# Nanobody swaps against a Polyphaga acylphosphatase

Target, acylphosphatase-1-like isoform X1 from Polyphaga (possibly one domain of it): MVNSKFCLLFVFLGLKLSENEKVSDMNSDDKLFSVKFEIYGRVQGVFFRKYTQSEATKLGVKGWCRNTDRDTVEGTLEGSKKRLNAMKHWLQTKGSPKSRIDRAVFQDEHEIEGFTFDGFTSRSTVLVSEFHRTNQLSHIFG

Starting nanobody (VHH): QVQLVESGGGLVQAGGSLRLSCAASGSIFIGNAMGWYRQAPGKQRELVAAITYSGRPYYADSVKGRFTLSRDNAKNTVYLQMNSLKPEDTAVYYCNVDGGDDYWGQGTQVTVSS

Here is the predicted structure of the unmutated complex.
């Protein structure tokens, strides 16, 4: 039997931990969320995407980011609420060493049933006409 | 094969000018920011200038007013015009595509003699 004192003592109201259940209690990251983001400022040409990927990987946040023709960086984050809040804080206040973050926008945050990305990736935008002119798949990751 | 080819380096007297070029092959030029970095012997590589996806440039304080960065999307090329050169501008200059971690050119030597 799982130690019912844990479940009961605290916030007894039915908080219950079981070794047989998923780690889905309120102390865990059992709920996953997806949120879209867009970051304004000096965020292109300063390795912002590389550092975003590094921080997301460190925090266990999955998703992607890319440069836009608005001179921003945009993407999607997936993770527990706690991990997403840590990632949002980093995107709002720190970024890469040479970046300057003027504004961060987060939109469409919603619960998801499972991860849809296999990690966190930095993407490039490839125009259809440029893609058509090339035979090399590796250039996509340019 | 993705390639970045720098050119335009050389030896120049203080106060002189050089124009560096970086031509990107493949499709990595479109939709990406481009940058110039430099590394002097015994020093860390430092940002010189970068130009955004939309073509807005920005510069390190040490080169503002002397260097001008531009991009020519039709030629997949960025240009760094370097005026009023100083001996402290002596370095290997590297082109970089801010579309991935490891896209650097081979570098071009700039040497400014007094």

The target site centers on the Q44–F47 loop, flanked by strand residues R42, N67 and D71 and helix residues R49 and K50. All structures and binding effects here are computed, not measured. Numbering is sequential along each chain rather than by antibody convention. Swaps are always in the binder, and each round is compared with the template, the best design so far.

## Round 1

S54→N, G99→S and Y103→F together rank lower. In CDR2, S54 hydrogen-bonds to target D71, while in CDR3, G99 only grazes the target and Y103 makes no lasting contact. The variant cannot be placed reliably. Disturbing the D71 bond is a plausible cause, but no swap is isolated.

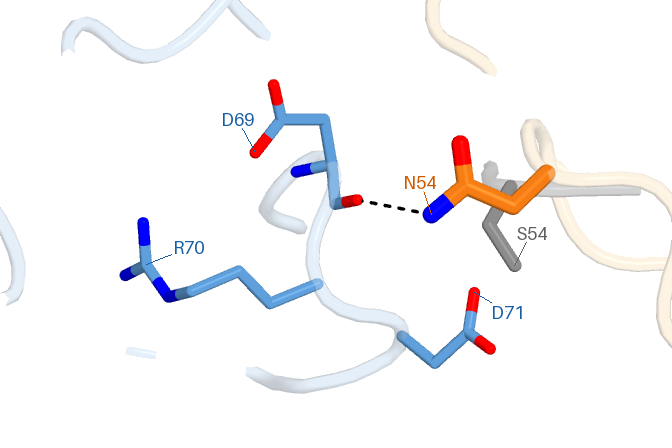
S54→N near target D69, R70 and D71, with the old side chain gray, the new one orange and target residues blue. These views use one predicted model apiece and draw its polar contacts as dashes; the description keeps to bonds found in a majority of the models.

## Round 2

N32→R is predicted to destabilize the complex. N32 in CDR1 hydrogen-bonds to target R49, and the variant's position is uncertain. Arginine probably brings unwelcome length and positive charge next to another arginine.

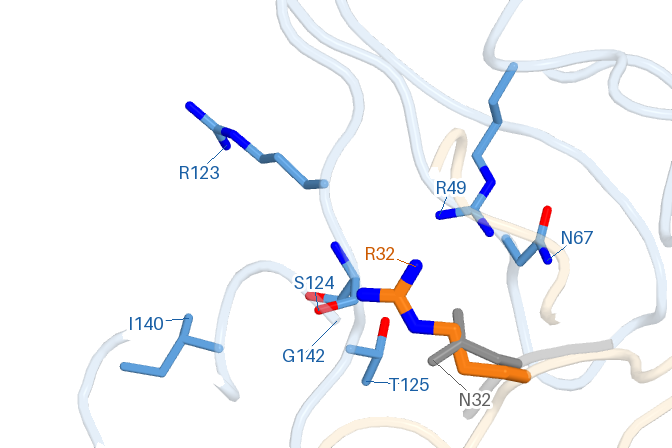
N32→R, overlaid on the template pose, near target R49 and N67.

## Round 3

S27→G, I30→V and Y103→F are predicted to be roughly neutral. The pose shifts, and CDR1 gives up S27's faint contact with target V126 and E130 and I30's packing against target L127. Position 103 stays off the interface. These peripheral contacts seem dispensable, but the template is unchanged.

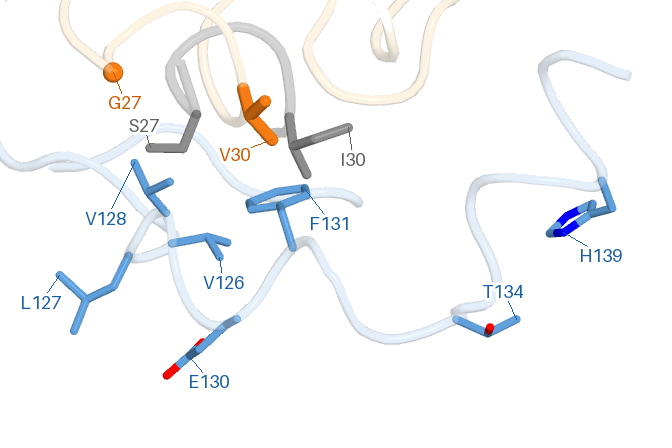
S27→G and I30→V near target V126, L127 and E130.

## Round 4

T52→S ranks much lower. T52 in CDR2 rests against target Q44 and D71 and hydrogen-bonds to D71; with serine, no dependable pose emerges. Serine keeps the hydroxyl but lacks the methyl, suggesting that packing bulk matters here.

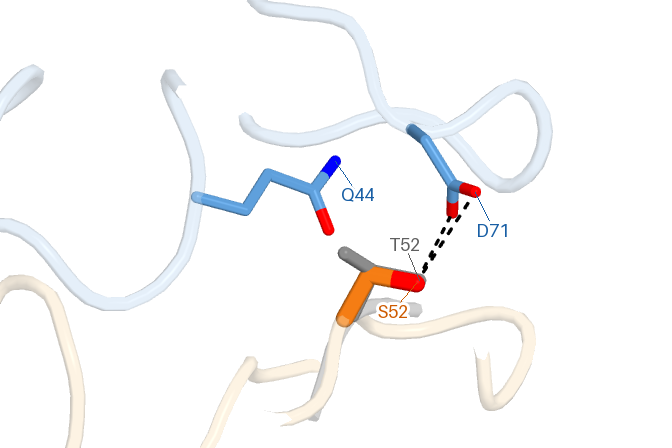
T52→S beside target Q44 and D71.

## Round 5

T52→S, D98→L and G100→F make a far poorer predicted binder, with no clear placement. D98 in CDR3 hydrogen-bonds to the backbone of target G45 and V46, which a leucine side chain cannot do. G100 only brushes target R49. Since T52→S is costly alone, the other swaps cannot be judged.

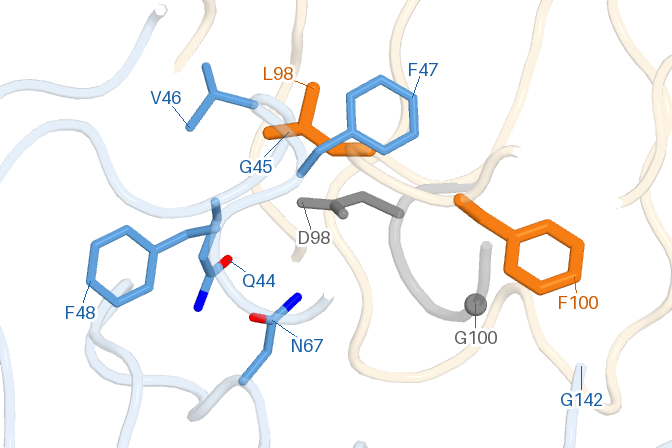
D98→L and G100→F, overlaid on the template pose, near target Q44 through F48.

## Round 6

D98→I with D101→S is predicted to be very harmful. The pose becomes unreliable. D101 has no persistent target contact, so the likelier cause is losing D98's carboxylate, which suits the backbone NH groups of the target loop.

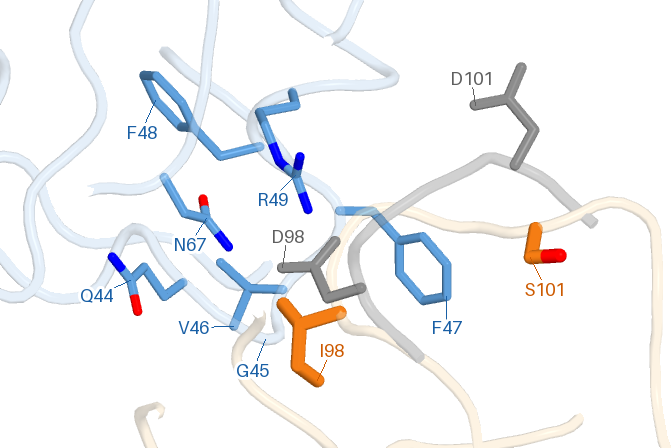
D98→I and D101→S, overlaid on the template pose, near target G45, V46 and R49.

## Round 7

T52→I with N96→I ranks higher, and both swaps enter the template. I52 still lies against target Q44 and D71, without the hydrogen bond. In CDR3, I96 covers target F47 as N96 did, now with a nonpolar side chain suited to the ring. Either swap may supply the gain, though rounds 4 and 7 together suggest that branched bulk at 52 matters more than a hydroxyl.

The pose also shifts. Binder G31 gains a backbone hydrogen bond to target N67, and binder D98 adds packing with target F47 and a salt bridge to target R49. Binder A50 leaves target G45, and binder S54 loses its backbone bond to target D71.

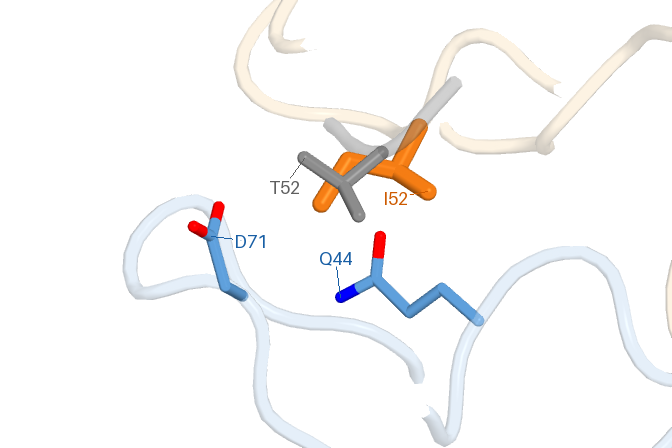
T52→I beside target Q44 and D71.

## Round 8

V97→I is predicted to be strongly deleterious. V97 in CDR3 hardly meets target F47, yet one more carbon leaves the binding mode unresolved. The contacts do not explain this.

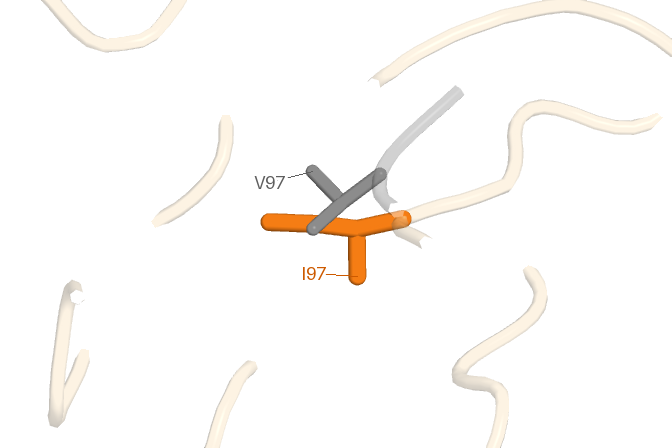
V97→I, with no target residue close enough to draw.

## Round 9

For D102→E, the prediction is a greatly destabilized complex. D102 in CDR3 sits against target F47 and K50 and forms a salt bridge with K50. Glutamate keeps the charge, yet no trustworthy pose results. Its extra length may fit this template poorly.

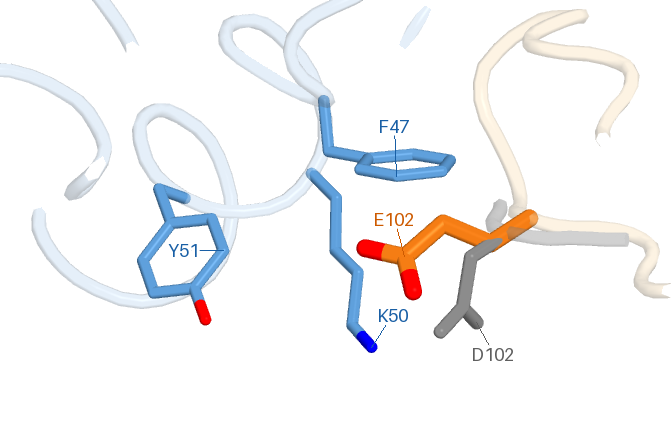
D102→E, overlaid on the template pose, near target F47, K50 and Y51.

## Round 10

I30→S, G100→D and D102→E rank far below the template. I30 now lies against target T125, L127 and E130, packing that serine would reduce, and G100 skims target R49, K50 and S122. The variant has no settled placement, but D102→E alone has the same effect, so the other swaps remain unjudged.

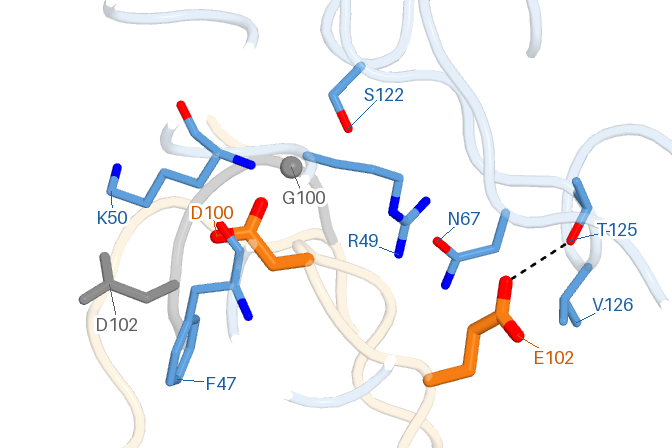
G100→D and D102→E near target F47, R49 and K50.

## Round 11

G100→D alone gives a much poorer predicted binder. An acid might seem suited to nearby target R49 and K50, but the pose is left in doubt. CDR3 may need glycine's small size or backbone freedom here.

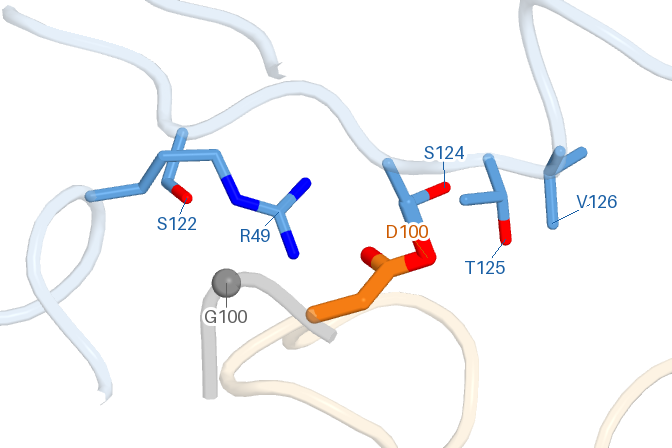
G100→D near target R49 and S122.

## Round 12

Y53→T, Y58→D and V97→I are predicted to be beneficial, and all three join the template. In CDR2, the smaller T53 keeps the backbone bond to target Q44 and packing with T68 and D69, and adds hydrogen bonds to Q44 and N67. Y58 lay against target R42 and bonded to the target G41 backbone; D58 instead forms a salt bridge with R42. Binder Y59 gains a backbone bond to that arginine.

I97 remains at the margin of target F47. Given round 8, the new polar contacts in CDR2 are the likelier source of the gain, though neither CDR2 swap is tested alone.

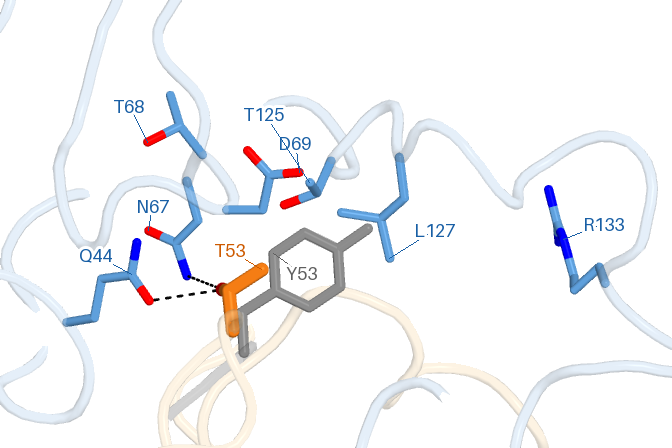
Y53→T near target Q44, N67, T68 and D69.

## Round 13

D102→E ranks much higher and is carried forward. E102 keeps the same packing with target F47 and K50 and the salt bridge to K50, so the contacts do not explain the gain. This reverses round 9: perhaps the longer acid fits only once the round 12 swaps are present.

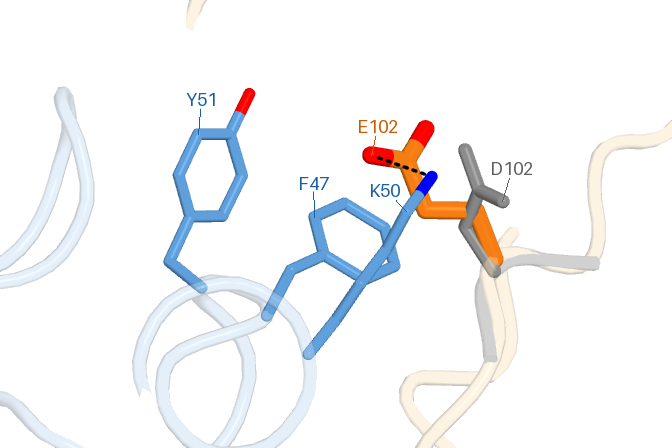
D102→E beside target F47, K50 and Y51.

## Round 14

G31→L, S54→H and D98→E are predicted to destabilize the complex severely. No credible pose remains. G31 bonds through its backbone to target N67, S54 bonds to target D71, and D98 holds the target G45–F47 backbone and R49. Each swap enlarges a closely engaged residue, so any could cause crowding.

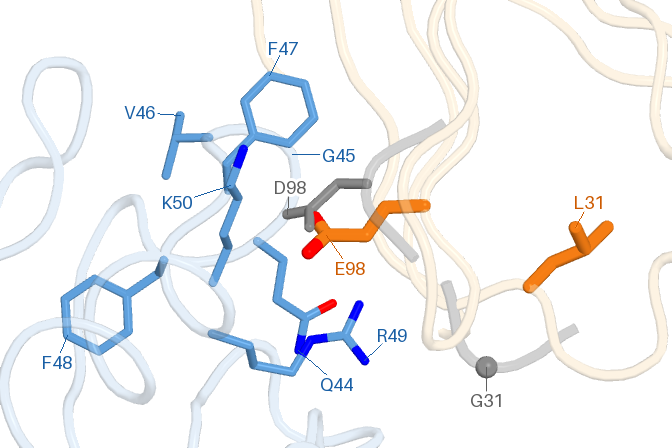
D98→E and G31→L, overlaid on the template pose, near target Q44 through K50.

## Round 15

With I52→P, G100→A and E102→R, the design ranks far lower and its placement is uncertain. Proline may distort CDR2 at target Q44 and D71, alanine restricts CDR3, and arginine faces target K50 with a like charge. Their effects cannot be separated.

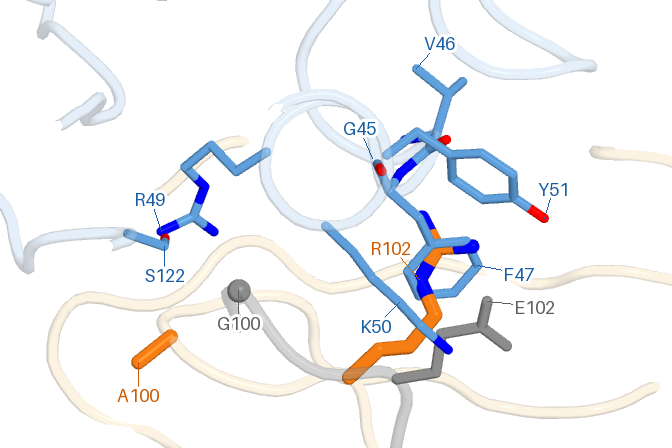
E102→R and G100→A, overlaid on the template pose, near target F47, R49 and K50.

## Round 16

S54→K is predicted to be highly deleterious. The hydrogen bond to target D71 disappears, and K54 only grazes target D69. Binder T53 also loses its bond to target N67 and its packing with T68. A small hydrogen-bonding side chain apparently suits this acidic patch better than a long positive one.

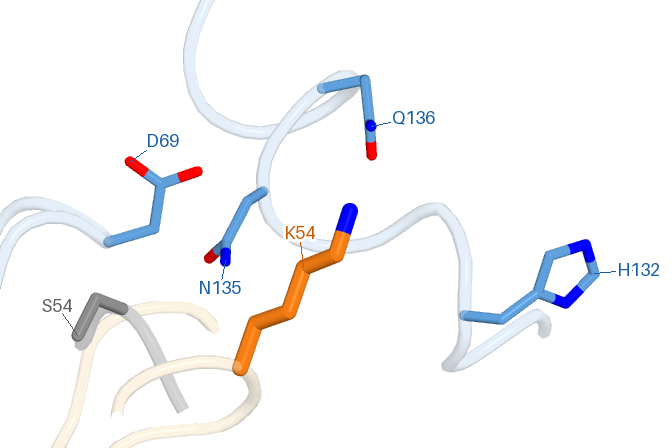
S54→K, with the old binder overlaid on the new pose, near target D69 and H132.

## Round 17

S54→Q, I96→E and D98→V yield a far poorer predicted binder whose pose is undetermined. Glutamine lengthens the partner of target D71, glutamate puts charge against target F47, and valine removes the carboxylate serving the target loop and R49. Any of these could contribute.

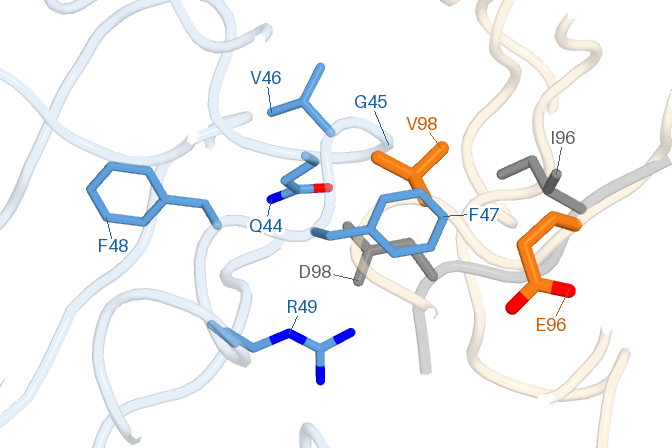
D98→V and I96→E, overlaid on the template pose, near target G45, F47 and R49.

## The final design and what the target wants

The best design comes from round 13 and carries T52→I, Y53→T, Y58→D, N96→I, V97→I and D102→E. It ranks far above the start, with a confidently predicted interface.

Final sequence: QVQLVESGGGLVQAGGSLRLSCAASGSIFIGNAMGWYRQAPGKQRELVAAIITSGRPDYADSVKGRFTLSRDNAKNTVYLQMNSLKPEDTAVYYCIIDGGDEYWGQGTQVTVSS

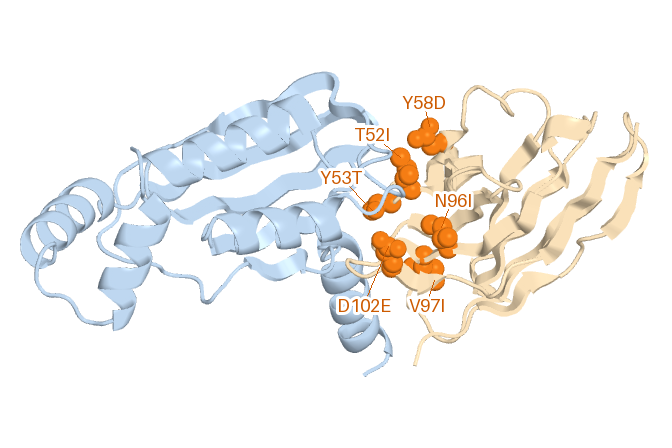
The final complex, with the target pale blue, the binder pale orange and side chains that differ from the start as orange spheres.

The predictions favor acids facing the target's basic residues: binder D58 at R42, D98 at R49 and the G45–F47 backbone, and E102 at K50. They favor nonpolar cover for target F47, from binder I96 and framework Y37 and W104. In CDR2, they favor branched bulk at 52 against target Q44 and D71, and small hydroxyl side chains at 53 (for target Q44 and N67) and 54 (for target D71). Binder R56 pairs with target D71 in both the starting and final designs.

Single swaps argue against arginine at binder position 32, serine at 52, lysine at 54 and aspartate at 100. Every replacement of D98 also ranks much lower, though always alongside other swaps. Context matters too: D102→E is predicted to be very harmful on one template and very helpful on another, so even a conservative swap merits retesting after the interface changes.